The target is an OmpA-like domain-containing protein from Gammaproteobacteria.

Target sequence: MKQLTLIILFLTGINVAYAQTTLPFPTTEAEIVQALTPQPDSQRQRKGFGTEGKGVKAIRDDNPKVGALILFDFNSAQIKSESYSLLREFANALQGGLSDTQIIIAGHTDNSGTEAYNLKLSKQRARAVRAFLISAYDIADNRLTIKAFGESQPIETNNTESGQMKNRRVEFIRE

Starting nanobody, numbered sequentially along the chain: EVQLVESGGGLVQAGGSLRLSCVASGITIEDHIIAWYRQPPGNERDWVATIIDDVIFYADSVKGRFTVSRDNAKNTLYLQMNSLEPEDTATYYCWDNEDNIWGQGTLVTVSS

None of these binders was made or tested; all structures and binding effects are computed predictions.

Problem: The binder's Phe57, in CDR2, rests against target Ile79, Ala128, Ala131 and Phe132. Does the mutation F57I reduce predicted affinity?

Solution: Yes, sharply, and the candidate has no reliable pose. Isoleucine probably cannot cover this hydrophobic patch as a broad ring does.

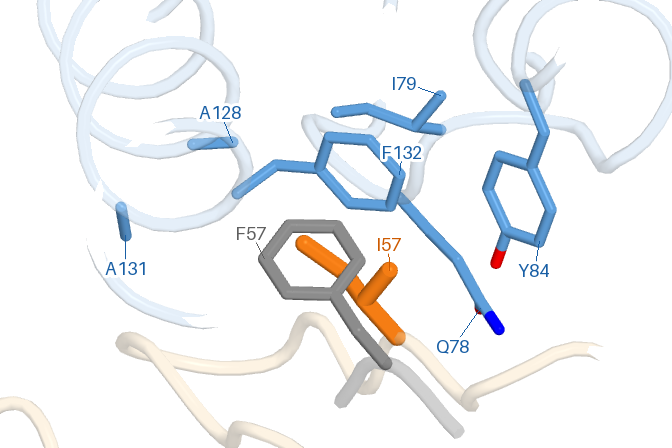
F57I, with the old side chain gray, the new one orange, and target residues including Ile79 and Phe132 blue. Here and below, any dashes link polar atoms that lie close in one sampled model; some don't hold up in repeat predictions, and the text doesn't count them.

Problem: In the binder's CDR2, Val55 touches target Ala77, Gln78 and Ala128, beside the patch under Phe57. Does V55S/F57Y loosen the modelled hold?

Solution: Yes, greatly, leaving the placement uncertain. Added hydroxyls may suit this largely nonpolar surface poorly, but neither mutation can be blamed individually.

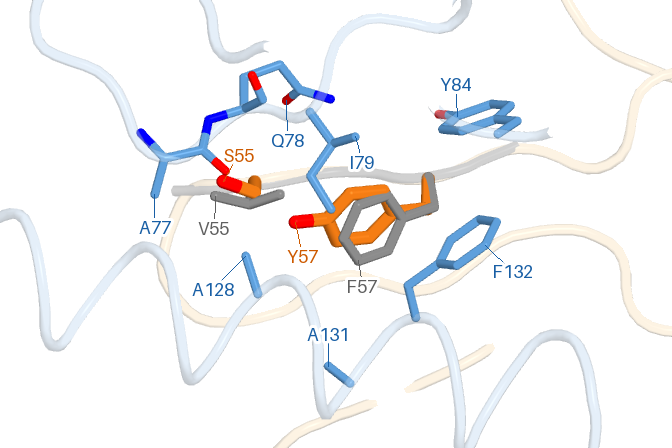
V55S/F57Y laid onto the starting pose, near target Ala77, Gln78, Ile79 and Phe132.

Problem: The binder's Asn97, in CDR3, only grazes target Ile134 and Asp141. Does N97D make a better predicted binder?

Solution: No, a worse one, without a dependable pose. The new negative charge may repel target Asp141.

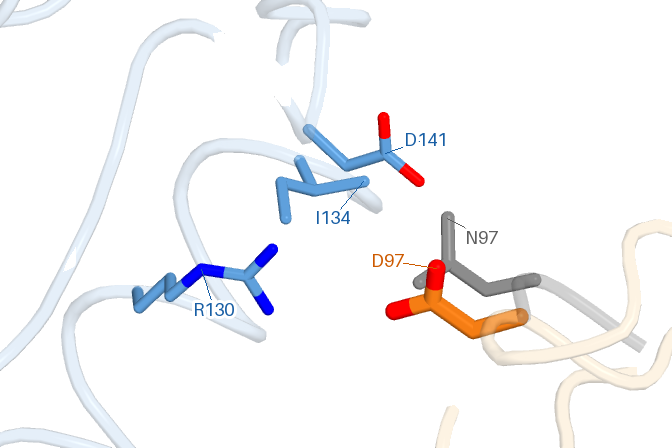
N97D with target Arg130, Ile134 and Asp141.

Problem: Which direction does predicted binding move when F57L removes the binder's ring from target Ile79, Ala128, Ala131 and Phe132?

Solution: Downward, and the new contacts are uncertain. Leucine is also hydrophobic, which suggests that size and shape matter here.

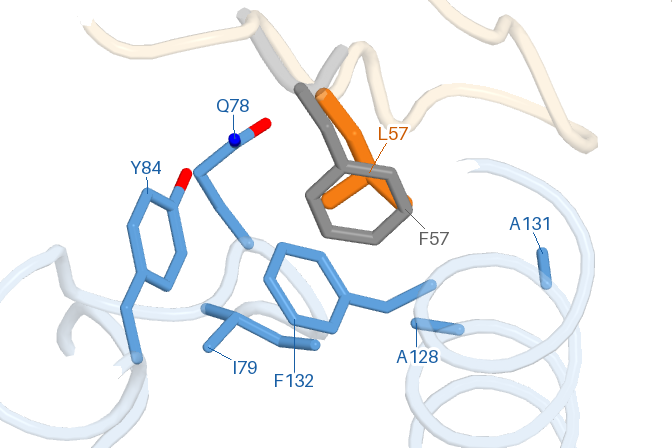
F57L with target Ile79, Ala128, Ala131 and Phe132.

Problem: F57P puts proline in place of the binder's ring on that same patch. Does it reduce computed affinity?

Solution: Yes, by a lot, and no trustworthy pose emerges. Proline offers less packing surface and may distort the backbone.

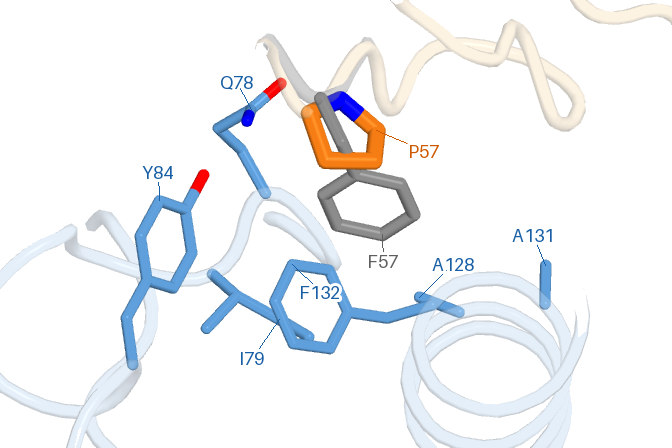
F57P laid onto the starting pose, near target Ile79, Ala131 and Phe132.

Problem: The binder's Ile56, in CDR2, makes a backbone hydrogen bond to target Gln78. Does I56L weaken the expected hold?

Solution: No, the predicted hold becomes firmer, and this candidate is now the current lead. The same hydrogen bond persists, so the contacts do not explain the gain.

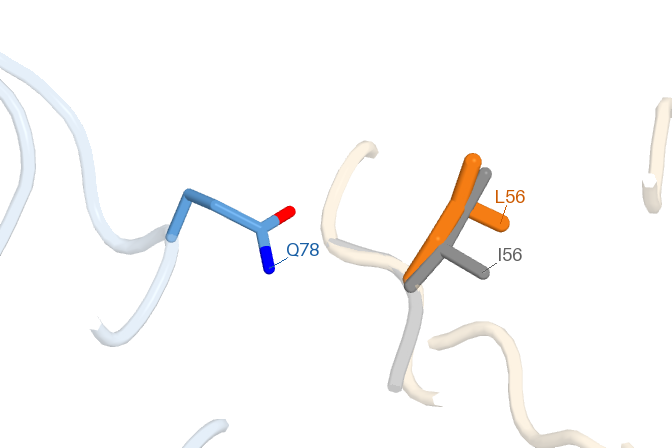
I56L beside target Gln78.

Problem: The binder's Asp54, in CDR2, just brushes target Gln78. Does adding D54E make a better predicted binder?

Solution: Yes, and the current lead now carries D54E/I56L. Glutamate keeps the charge on a longer side chain but still hardly reaches Gln78, leaving the cause unclear.

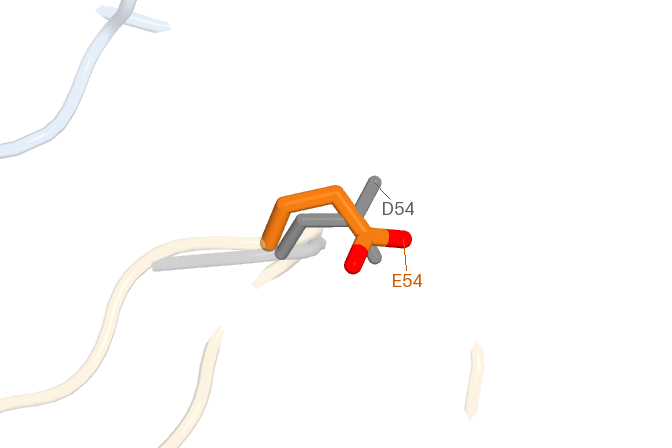
D54E, with no target residue near enough to draw.

Problem: The binder's Val55 lies against target Ala77, Gln78 and Ala128. Which way does modelled binding move with V55I?

Solution: Steeply downward, with no credible pose. The extra methyl group may be hard to accommodate among these particular neighbors.

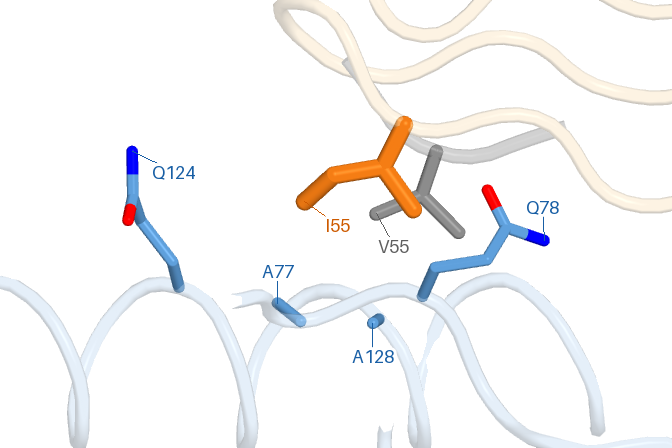
V55I with target Ala77, Gln78, Gln124 and Ala128.

Problem: In the current lead, Phe57 meets target Ile79, Tyr84, Ala128 and Phe132. Does F57I reduce predicted affinity here?

Solution: Yes, severely, and the binder cannot be placed with confidence. The nearby mutations apparently do not make up for losing the ring.

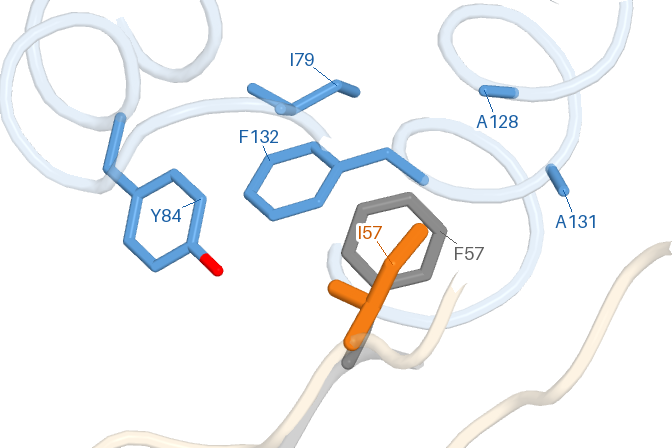
F57I with target Ile79, Tyr84, Ala128 and Phe132.

Problem: In the binder's CDR2, Ile52 contacts Arg127 and Ala131 on a target helix, while Leu56 has the backbone bond to target Gln78. Does I52L/L56A loosen the computed hold?

Solution: No, the predicted hold is far firmer, making I52L/D54E/I56A the current lead, written relative to the start. Leu52 and Ala56 keep their predecessors' partners. The binder's Phe57 regains target Ala131, while its Val55 leaves target Ala128.

The loop may settle better against the helix, and a backbone bond needs no large side chain. Neither mutation is tried alone, so the credit cannot be divided.

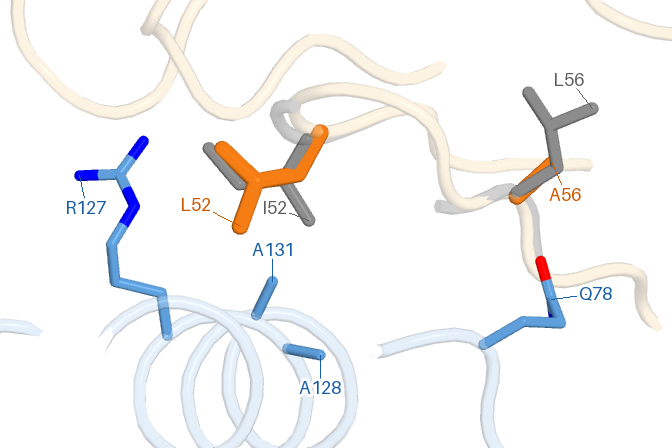
I52L/L56A with target Gln78, Arg127, Ala128 and Ala131.

Problem: The binder's Ile33, in CDR1, touches target Ala131, and its Val55 touches target Ala77 and Gln78. Does I33L/V55I make a better predicted binder?

Solution: No, it is about the same, and the current lead stays. Leu33 adds target Ile134 and Ile55 adds target Ala128, so more contact need not mean improvement. The altered CDR2 may now tolerate isoleucine, or I33L may offset its cost.

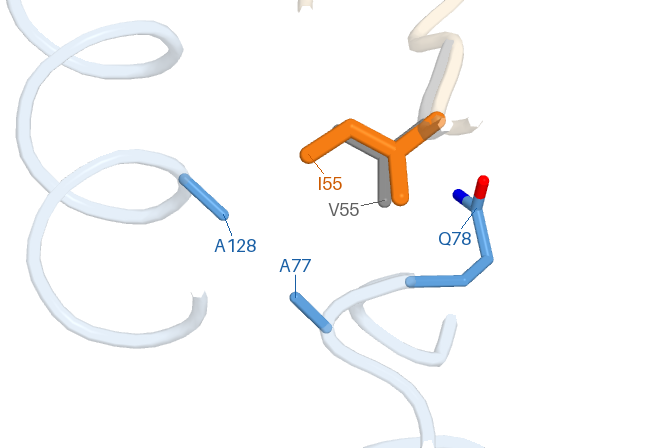
V55I with target Ala77, Gln78 and Ala128.

Problem: The current lead's Phe57 covers target Ile79, Ala128, Ala131 and Phe132. Where does predicted binding go with F57I?

Solution: Far downward, with the pose unresolved. This version of the loop also seems to depend on the ring.

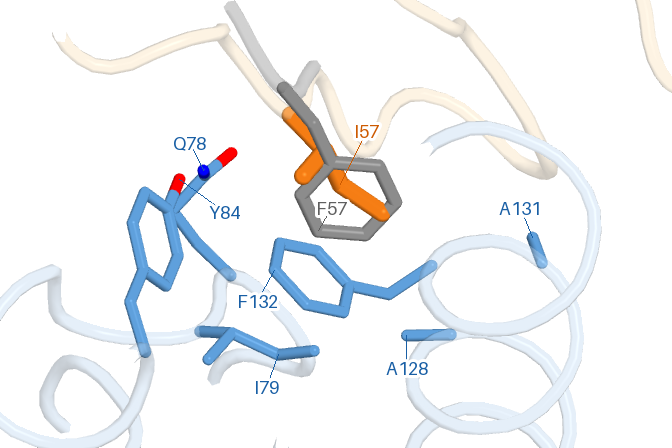
F57I amid target Ile79, Ala128, Ala131 and Phe132.

Problem: V55I/F57I replaces both that binder ring and the valine touching target Ala77 and Gln78. Does it reduce expected affinity?

Solution: Yes, heavily, and no convincing pose remains. Extra bulk at binder position 55 apparently cannot replace what is lost at 57.

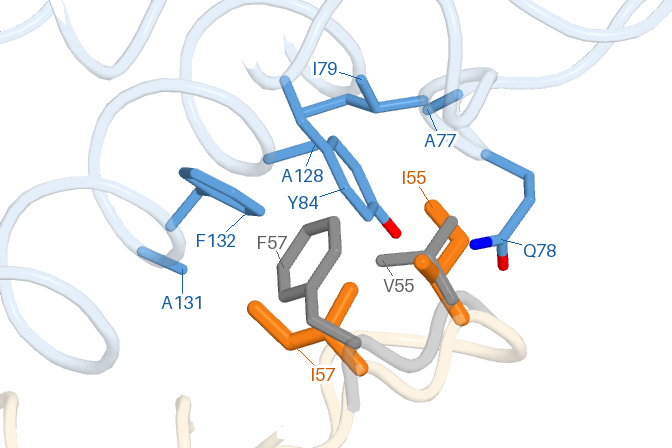
V55I/F57I with target Ala77, Gln78, Ile79 and Phe132.

Problem: Does the modelled hold weaken when F57L replaces the current lead's ring on target Ile79, Ala128, Ala131 and Phe132?

Solution: Yes, greatly. Leu57 keeps the other partners but loses target Ala128, which the binder's Val55 picks up. The binder's Leu52 also loses target Ala131. The smaller side chain probably underfills the patch and shifts the loop.

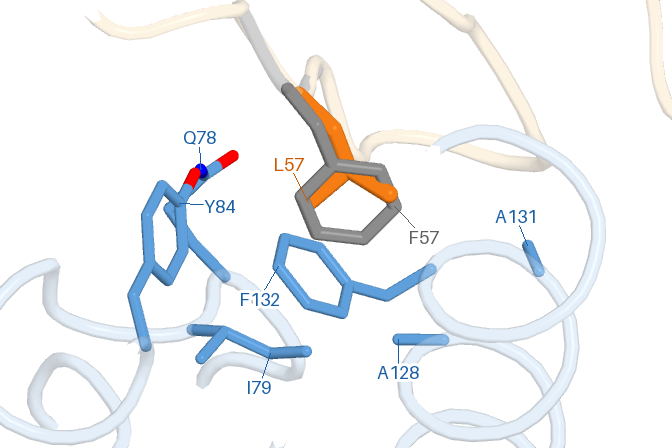
F57L near target Ile79, Ala128, Ala131 and Phe132.

Problem: The current lead's Asn97 forms a hydrogen bond with target Asp141. Does N97H make a better predicted binder?

Solution: No, a much worse one. His97 leans on target Ile134, but the hydrogen bond is gone. Together with N97D, this suggests that a compact, neutral hydrogen-bond donor suits the position.

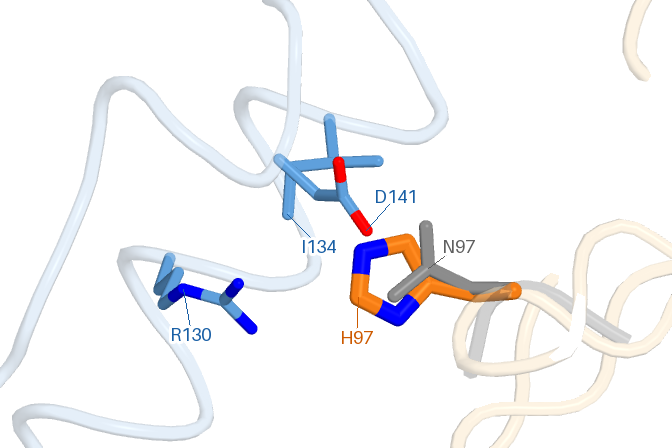
N97H with target Arg130, Ile134 and Asp141.

The best design overall carries I52L/D54E/I56A and is predicted to bind far better than the start, with a confidently modelled interface.

Final sequence: EVQLVESGGGLVQAGGSLRLSCVASGITIEDHIIAWYRQPPGNERDWVATILDEVAFYADSVKGRFTVSRDNAKNTLYLQMNSLEPEDTATYYCWDNEDNIWGQGTLVTVSS

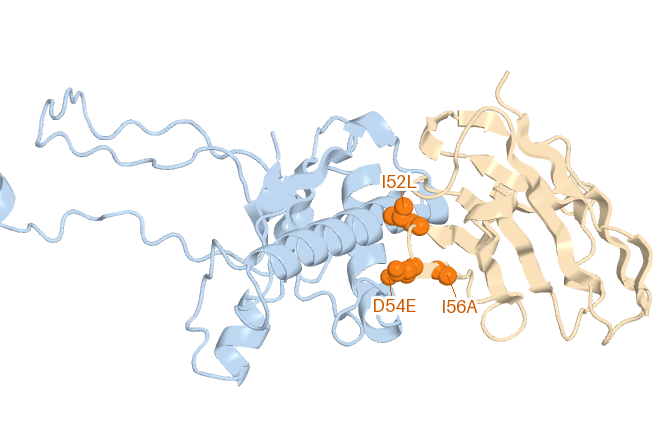
The final complex, with the target pale blue, the binder pale orange and the side chains of I52L/D54E/I56A as orange spheres.

Against this target, the predictions favor phenylalanine at binder position 57, spanning the target's loop residue Ile79 and helical Ala128, Ala131 and Phe132. Around it, they favor the binder's hydrophobic Leu52 paired with a small Ala56, whose backbone bonds to target Gln78. Valine suffices at binder position 55, glutamate is preferred to aspartate at 54, and asparagine at 97 supplies a neutral partner for target Asp141.

The rest of the modelled interface is not probed individually. The binder's Asp53 forms a salt bridge with target Arg127, and its Asp31 makes a backbone hydrogen bond to the same residue. Binder Thr50 hydrogen-bonds to target Ser135, and binder Tyr37 to that serine's backbone. The binder's Ile33, Trp47 and Trp95 provide hydrophobic packing against target Ala131, the Ser135 and Ala136 pair, and Ile134, respectively.

The predictions disfavor isoleucine, leucine or proline at binder position 57, the more polar V55S/F57Y pair, and aspartate or histidine at 97. Isoleucine at 55 appears in no improved candidate.